User: The target is an archaeal DUF1697 domain-containing protein.

Target sequence: MDRGVAFIRGIGMFGRNNYRKEEILECLDQIKSFRIVGMYGNDNVIFEKEGMHYASAGKAIEDALERKFGKKFYVTTRSISTIKAIAEKFGNQML

Starting antibody Fv: VH: QVQLVQSGAEVKKPGASVKVSCKGSGYTFTNSIIHWVRQAPGQRLEWIGEIDPENGETRYNQKFKGRVTLTVDISASTAYMELSSLRSEDTAVYYCARSLKQAPLLDIWGQGTLVTVSS VL: DVVMTQSPLSLPVTPGEPASISCRSSQSLQSEFGFSRLNWYLQKPGQSPQLLIYGMIWQLSGVPDRFSGSGSGTDFTLKISRVEAEDVGVYYCMQLLQTPYTFGQGTKVEIK

In silico complex, binder last:
């Protein structure tokens, strides 16, 4: 299984933290071959995936959120190895 | 809003069986796993097993092998735990708890059901 | 079975002071992807357990910022930066990596 980070735009657009973490967790929990590891705030999701491309994971998250909340979200995904490489280059440890 | 409500306290004799119910509300019952956990007086929490209401699949703590049966009634949004061949050491508060399927949180717990086994 | 060991088992505190609770597992709880499957619960007197921290470090909504989790594959810590009266109860760590899922013995936090 591969690990990634999803950066969700559009959460909090019409109010700070409009969506509770539990609502996001329950929504994303239904995505097959995809598992939530944890969240920073309500807009950064650490996940595990099996066989799915990172772009497909991002699209699945966008689609799940849109179905649940009735509005468009934009999701960018990156591998954990990419995040670690960026952090090491700048001397910062997030993970 | 999201809650699990359990059946009332039970008093049983050794060798009997008990069946505890756990009714879920405020969420889609089949989207979550129901776990059962017990706590004997002065003891730590002990996991008994889990059931997926969507397909009825179960996993059990081997400690309870052959004595515990977990079931669901989807139409009633209710899970059941039956424990047979009761012993005095089975005296405990029995909890149900739900978890998300991919994120095993055990975030919502029932109020607990005291089962007392005495001769 | 994975054995979970907590320390201390009893923790008397003065309101406003920090508290720290340790939990150790008999084997690594780190998933193949590097995050530990370790939850922290608070059981207040006469109540069911309530989830404070999941996956070692992650807070749910509504959990006060004074609670934080940290650790590695086998050594985990729950910190309360300033204990309040409402924080009394028994704290449990729970591993969710492999069945049977197991809990620590509990740490009783009480106001002295």
């Amino acid at each position: 299984m591969d690990r990634g980070v999803a950066f969700i735009r559009g959460i909090g657009m019409f109010g700070r933290n409009n969506y509770r973490k539990e609502e996001i967790l329950e929504c994303l929990d239904q995505i097959k071959s995809f598992r939530i590891v944890g969240m920073y705030g309500n807009d950064n999701v650490i996940f595990e995936k099996e066989g799915m491309h990172y772009a497909s994971a991002g699209k699945a998250i966008e689609d799940a959120l849109e179905r649940k909340f009735g509005k468009k979200f934009y999701v960018t995904t990156r591998s954990i190895s990419t995040i670690k490489a960026i952090a090491e280059k700048f001397g910062n440890q997030m993970l | 809003q999201v809650q699990l409500v359990q059946s009332g306290a039970e008093v049983k004799k050794p060798g009997a069986s008990v069946k505890v119910s756990c009714k879920g509300s405020g969420y889609t019952f089949t989207n979550s796993i129901i776990h059962w956990v017990r706590q004997a007086p002065g003891q730590r929490l002990e996991w008994i097993g889990e059931i997926d209401p969507e397909n009825g699949e179960t996993r059990y703590n081997q400690k309870f092998k052959g004595r515990v049966t977990l079931t669901v009634d989807i139409s009633a949004s209710t899970a059941y735990m039956e424990l047979s061949s009761l012993r005095s050491e089975d005296t405990a508060v029995y909890y149900c708890a739900r978890s998300l399927k991919q994120a095993p949180l055990l975030d919502i717990w029932g109020q607990g059901t005291l089962v007392t086994v005495s001769s | 079975d994975v054995v979970m060991t907590q320390s201390p088992l009893s923790l008397p505190v003065t309101p406003g002071e920090p508290a720290s609770i340790s939990c150790r597992s008999s084997q690594s709880l780190q998933s193949e992807f590097g995050f530990s499957r370790l939850n922290w619960y608070l059981q207040k007197p006469g109540q069911s357990p309530q989830l404070l921290i999941y996956g070692m470090i992650w807070q749910l909504s509504g959990v006060p910022d004074r609670f934080s989790g940290s650790g590695s594959g086998t050594d985990f810590t729950l910190k309360i930066s300033r204990v309040e009266a409402e924080d009394v109860g028994v704290y449990y760590c729970m591993q969710l990596l492999q069945t049977p899922y197991t809990f620590g013995q509990g740490t009783k936090v009480e106001i002295k």

Nothing here is measured; the structures and the effects on binding are all computed predictions.

The first candidate is H:N31S/L:F35T, with each chain numbered sequentially, H: heavy, L: light and target residues unprefixed. H:N31 rests against Q30, and L:F35 against R3, V37 and L95. Does this pair improve the binder?

Model: It appears not; predicted binding is about the same. H:S31 hydrogen-bonds to E26, L:T35 keeps only V37, and L:W58 gains packing against V37. The gains may offset the losses. The starting design remains the incumbent, the best so far.

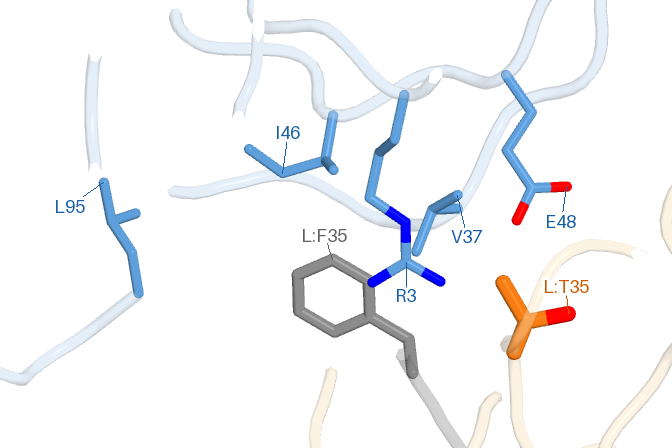
L:F35T near R3, V37 and L95, with the old side chain gray, the new one orange and target residues blue. Only one of the repeated predictions is pictured each time, with dashes for its possible hydrogen bonds; a bond that most other predictions lack is treated as absent in the text.

User: H:A103 makes a backbone hydrogen bond to D29. L:W58 bonds to the V37 backbone and lies against G38, M39 and I46. Does H:A103L/L:W58F loosen the hold on the target?

Model: No, the predicted hold becomes firmer. H:L103 keeps the backbone bond and reaches L25, while L:F58 covers V37, G38, M39 and I46. Better nonpolar packing may outweigh losing the tryptophan's hydrogen bond and those from L:S61 to E22, though neither substitution can be credited alone. Both enter the incumbent.

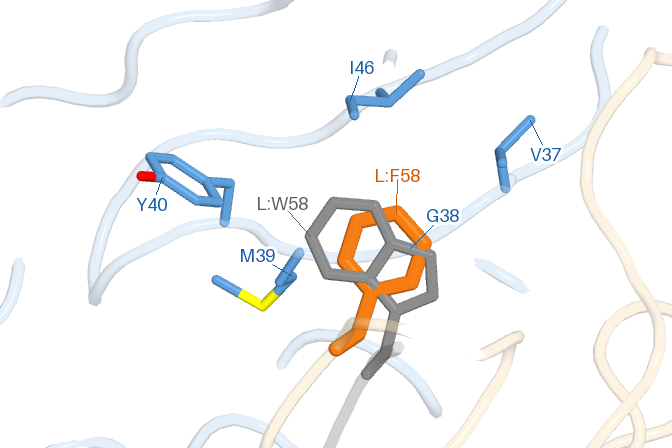
L:W58F beside target residues V37, G38, M39 and I46.

User: L:Q59 bonds to K21 through its own backbone. Should I expect L:Q59R to boost binding?

Model: No, expect essentially no change. Arginine keeps that bond, and L:S61 regains its bonds to E22. A main-chain contact probably depends little on the side chain. The incumbent stays.

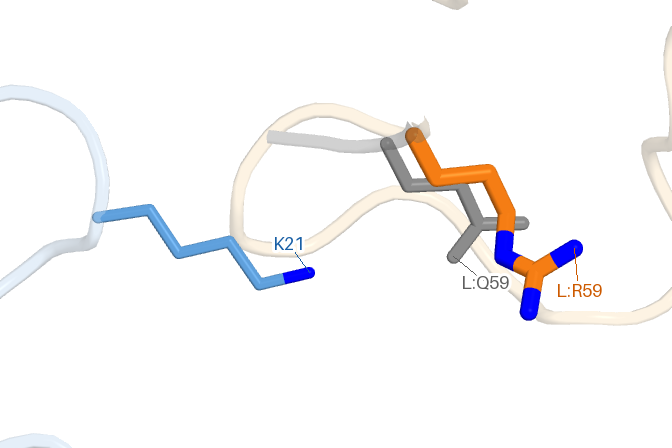
L:Q59R beside target residue K21.

User: In CDR-L1, L:F33 touches M1, R35 and E48 and makes a backbone bond to R3, while L:R37 sits near the like-charged R35. Is the binder improved by L:F33Q/L:R37W?

Model: It appears not; predicted binding worsens greatly. The complex cannot be modelled reliably, so new contacts are unknown. Losing the phenyl ring or adding a bulky tryptophan could outweigh any relief of charge repulsion.

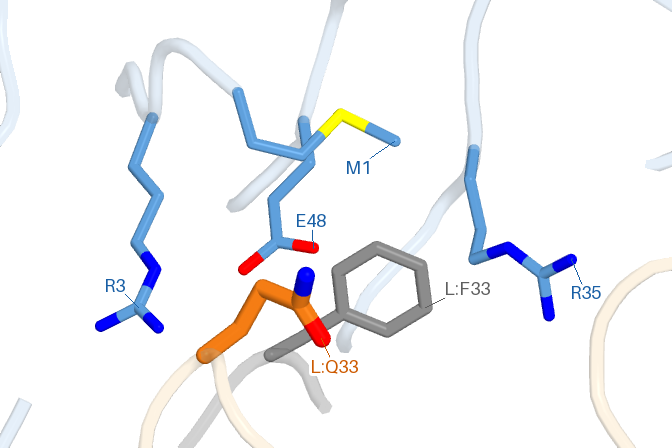
L:F33Q overlaid on the incumbent's pose, with target residues M1, R3, R35 and E48.

User: H:L100 in CDR-H3 lies against L25, E26 and D29. L:S61 touches R20 and bonds to the K21 backbone. Does H:L100R/L:S61D weaken the hold?

Model: Yes, the predicted hold is sharply reduced, and no dependable binding arrangement emerges. Although each new charge has an opposite charge nearby, putting charged groups at closely packed sites may cost more than it returns. Either substitution could be responsible.

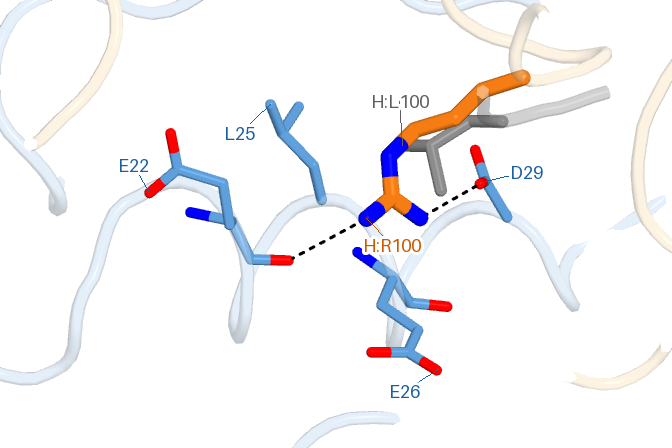
H:L100R with target residues E22, L25, E26 and D29.

User: Should I expect a boost from L:F33D alone, replacing the ring that meets M1, R35 and E48?

Model: No, expect a steep decline. The binder's placement becomes uncertain, this time from a single substitution. Aspartate is probably too short and polar to replace the ring's packing, and E48 may repel it.

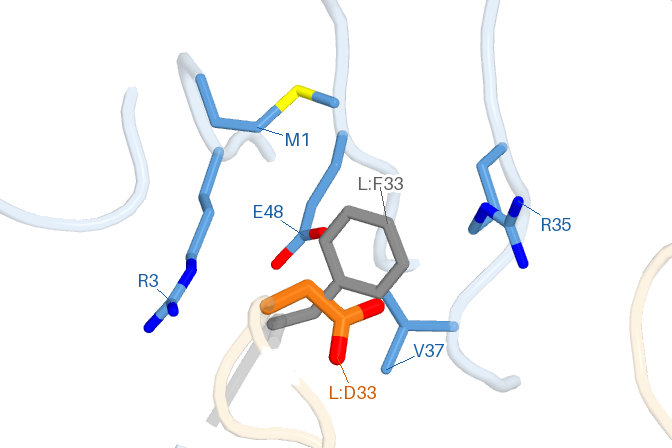
L:F33D overlaid on the incumbent's pose, with target residues M1, R3, R35 and E48.

User: The framework residue L:Y54 contacts L25 and G38 and hydrogen-bonds to the M39 backbone. Is the binder improved by L:Y54P?

Model: It appears not; predicted binding is far worse, with no trustworthy pose to inspect. Proline offers neither the aromatic ring nor the hydroxyl, and it may also distort the backbone leading into CDR-L2.

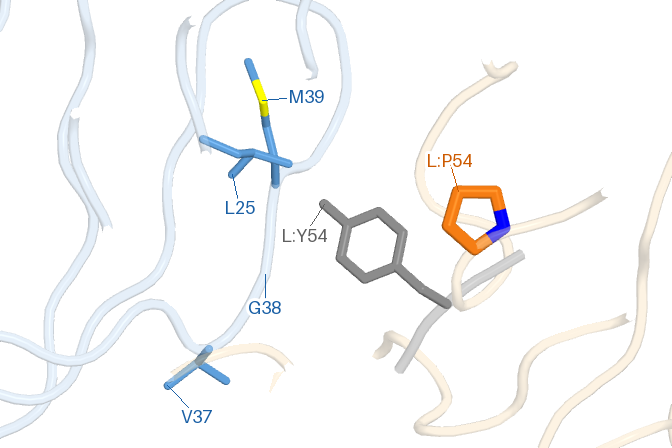
L:Y54P with target residues L25, G38 and M39.

User: H:N31 now touches Q30 and makes a backbone bond to it, and L:F35 rests on V37. Does H:N31G/L:F35L reduce the hold?

Model: No, the modelled hold is about the same. H:G31 has no lasting contact, while L:L35 still meets V37. This suggests that the Q30 contact is dispensable and that V37 accepts a smaller partner. Neither substitution is kept.

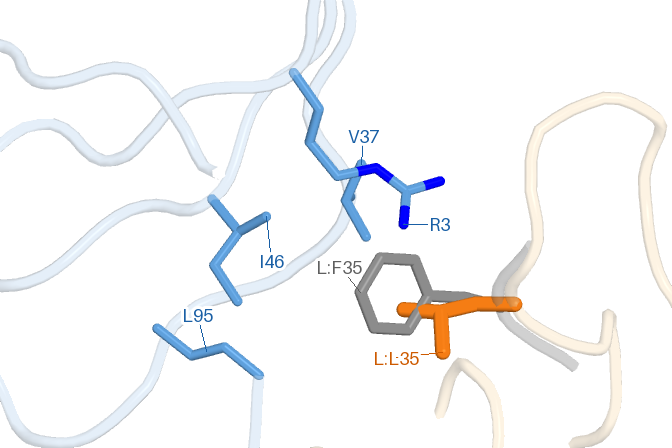
L:F35L with target residues R3, V37, I46 and L95.

User: L:F33 lies against M1, R35 and E48, and L:L60 against E22. Should I expect L:F33E/L:L60F to boost binding?

Model: No, expect a decline. L:E33 keeps E48 and the backbone bond to R3 but loses M1 and R35. L:F60 finds no stable partner, and L:S61 lets go of R20 and K21. Thinner contact in both loops probably contributes.

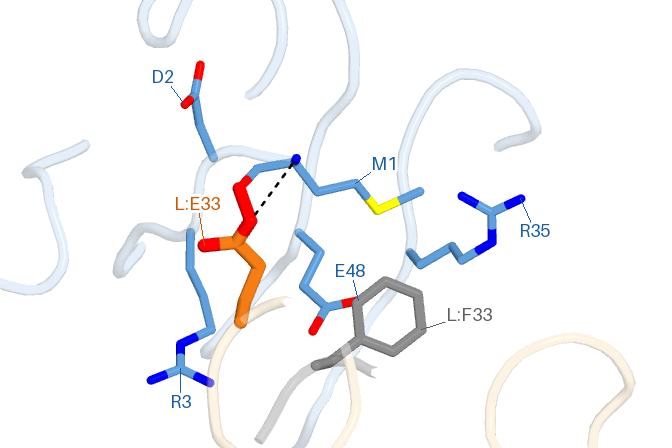
L:F33E with target residues M1, R3, R35 and E48.

User: Neither H:S32 nor L:E32 touches the target consistently. Is the binder improved by H:S32H/L:E32S?

Model: It appears so; predicted binding strengthens. H:H32 and its neighbor H:N31 both pack against E26 and hydrogen-bond to it, while L:S32 grazes R35. The H:R98 salt bridge to E26 and the H:N31 backbone bond to Q30 disappear. The gain could come from engaging E26 more closely, removing an acid near E48, or both. This pair joins the incumbent.

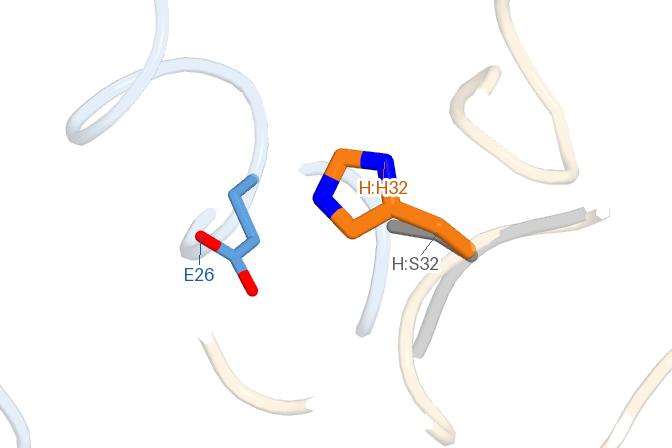
H:S32H beside target residue E26.

User: L:I57 in CDR-L2 only brushes Y40. Does L:I57P loosen the hold?

Model: Yes, the predicted hold is reduced. Proline sits more fully against Y40, but H:H32 loses its bond to E26, H:L103 loses L25, and L:F33 loses E48. A stiffer loop may gain locally while disturbing the fit elsewhere.

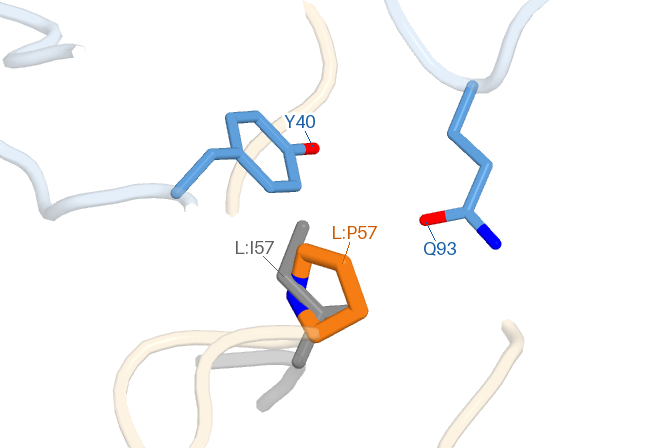
L:I57P with target residues Y40 and Q93.

User: L:Y54 currently touches G38 and bonds to the M39 backbone. Should I expect a boost from L:Y54W?

Model: No, expect a large decline. Tryptophan contacts L25, V37, G38 and M39, but the hydrogen bond is gone and the binder shifts, parting L:F58 from V37 and L:S61 from R20. The larger ring probably cannot fit without displacing its neighbors.

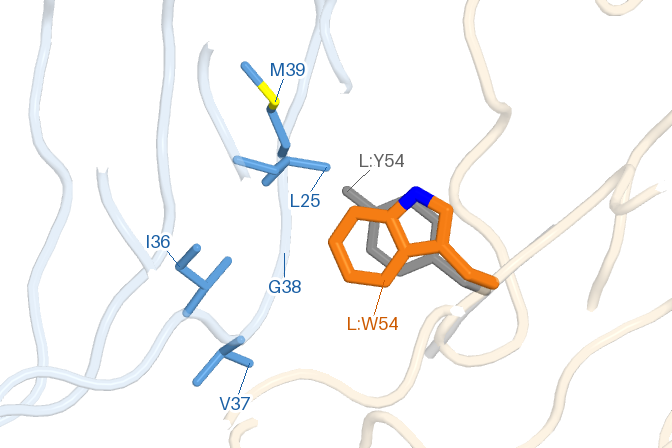
L:Y54W with target residues L25, V37, G38 and M39.

User: H:T28 skims E26, while H:H32 packs against it and hydrogen-bonds to it. Is the binder improved by H:T28R/H:H32N?

Model: It appears not; computed binding worsens. H:R28 still only skims E26, and H:N32 keeps the bond without the packing. H:N31 trades E26 for a backbone bond to Q30, and L:F33 loses E48. The H:R98 salt bridge returns and L:S32 bonds to E48, but reduced packing around E26 may count for more.

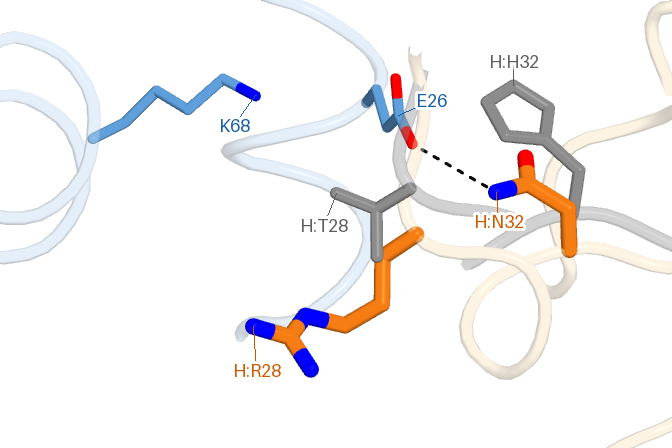
H:T28R/H:H32N with target residues E26 and K68.

User: H:N31 bonds to E26 and touches both E26 and Q30. Does H:N31V reduce the hold?

Model: No, the predicted hold is largely unaffected. Valine touches both without the bond, and L:F33 loses E48. Meanwhile H:R98 pairs with E26, the L:S31 backbone bonds to R35, and L:S32 bonds to E48. The position seems tolerant, as with serine and glycine. The incumbent stands.

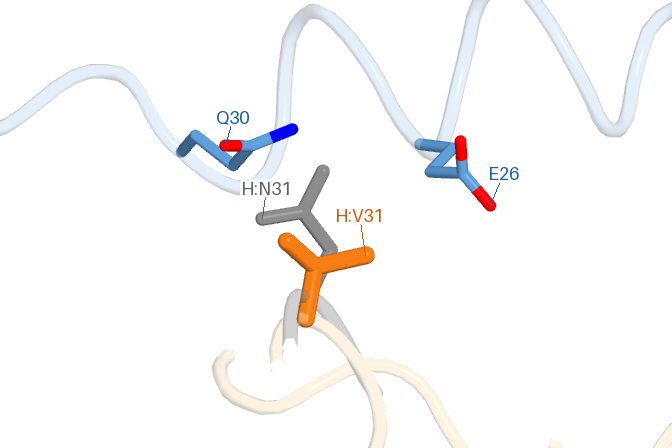
H:N31V with target residues E26 and Q30.

User: Should I expect L:Y54I to boost binding, in place of the tyrosine that meets G38 and the M39 backbone?

Model: No, expect a severe drop, with the binder no longer placed reliably. Together with proline and tryptophan, this suggests that the site needs tyrosine's particular size and hydroxyl, beyond simple hydrophobicity.

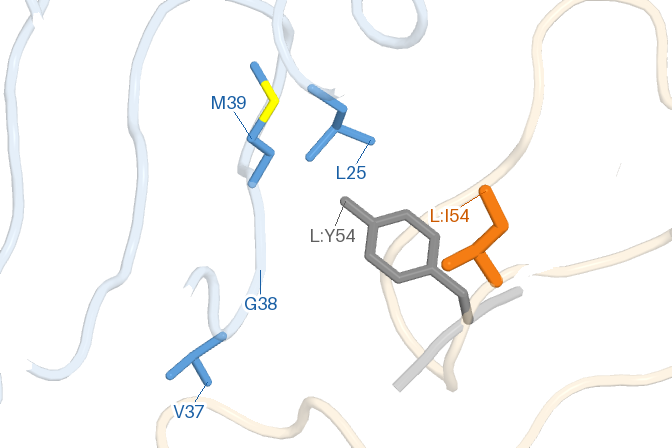
L:Y54I with target residues L25, V37, G38 and M39.

User: L:S31 in CDR-L1 has no persistent target contact. Is the binder improved by L:S31Y?

Model: It appears so; modelled binding is stronger. The tyrosine only brushes R35, I36 and E48, but L:S32 gains hydrogen bonds to R3 and E48, and L:S61 a backbone bond to R20, while L:F33 loses E48. The ring may help indirectly by settling its loop against the target's strands. This candidate becomes the incumbent.

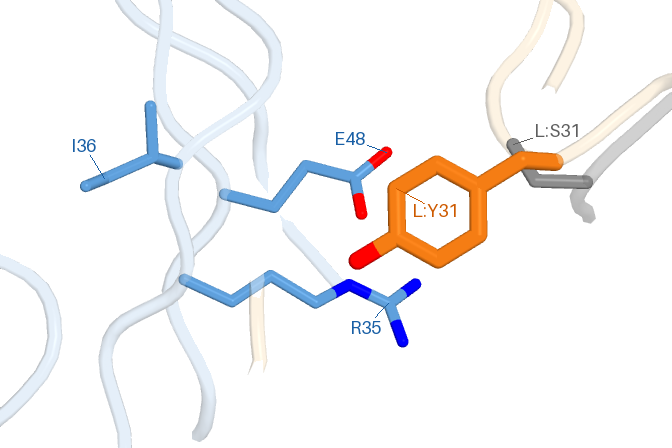
L:S31Y with target residues R35, I36 and E48.

User: Given those light contacts with R35, I36 and E48, does L:Y31E weaken the hold?

Model: Yes, the predicted hold is reduced. Glutamate forms a salt bridge with R35 and L:F33 gains packing against R3, but L:S32 loses its bond to R3. An ion pair apparently cannot replace the ring, perhaps because the acidic E48 is also close.

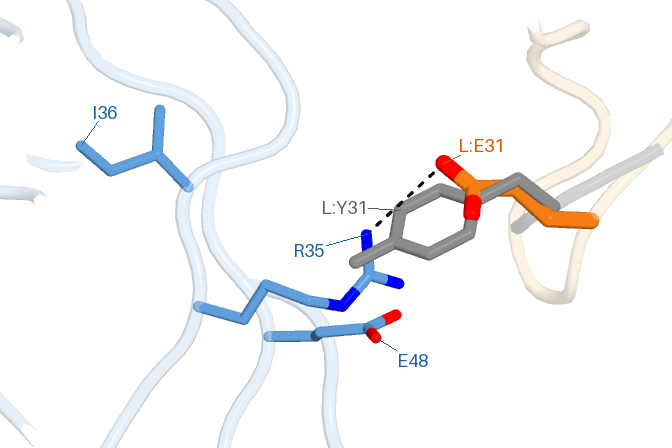
L:Y31E with target residues R35, I36 and E48.

User: Which design ranks highest overall?

Model: The incumbent carrying H:S32H/H:A103L/L:S31Y/L:E32S/L:W58F. It is predicted to bind far better than the starting design, and its interface is modelled with confidence.

Its sequence: VH: QVQLVQSGAEVKKPGASVKVSCKGSGYTFTNHIIHWVRQAPGQRLEWIGEIDPENGETRYNQKFKGRVTLTVDISASTAYMELSSLRSEDTAVYYCARSLKQLPLLDIWGQGTLVTVSS VL: DVVMTQSPLSLPVTPGEPASISCRSSQSLQYSFGFSRLNWYLQKPGQSPQLLIYGMIFQLSGVPDRFSGSGSGTDFTLKISRVEAEDVGVYYCMQLLQTPYTFGQGTKVEIK

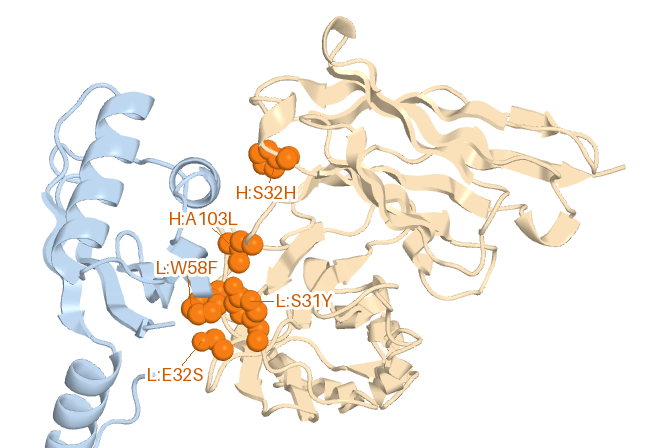
The whole final complex, with the target pale blue, the binder pale orange and side chains that differ from the start as orange spheres.

User: What does this target want from a binder?

Model: The predictions favor aromatic side chains along the target strand from R35 to Y40. The clearest cases are L:Y54, which bonds to the M39 backbone, and L:F33. Every candidate replacing either fares worse, although L:F33 retains only its backbone bond to R3 in the final model, so those contacts do not fully explain its value. Tyrosine at L:31 beats both serine and glutamate. L:F58 covers V37 through Y40 and I46, and the small, polar L:S32 bonds to R3 and E48.

On the target's helix, the favored design sets the leucines H:L100 and H:L103 against L25, H:H32 against E26, and the CDR-H3 backbone against D29. Nearby, L:S61 meets R20 and K21. Support for H:L103 with L:F58, and for H:H32 with L:S32, comes only from paired substitutions.

H:31, L:35 and L:59 tolerate the replacements tried. The predictions argue against acids at L:31 or L:33, proline at L:57, replacing L:Y54, and introducing charges at H:100 and L:61 together. They favor an added contact or salt bridge only when the surrounding fit holds up.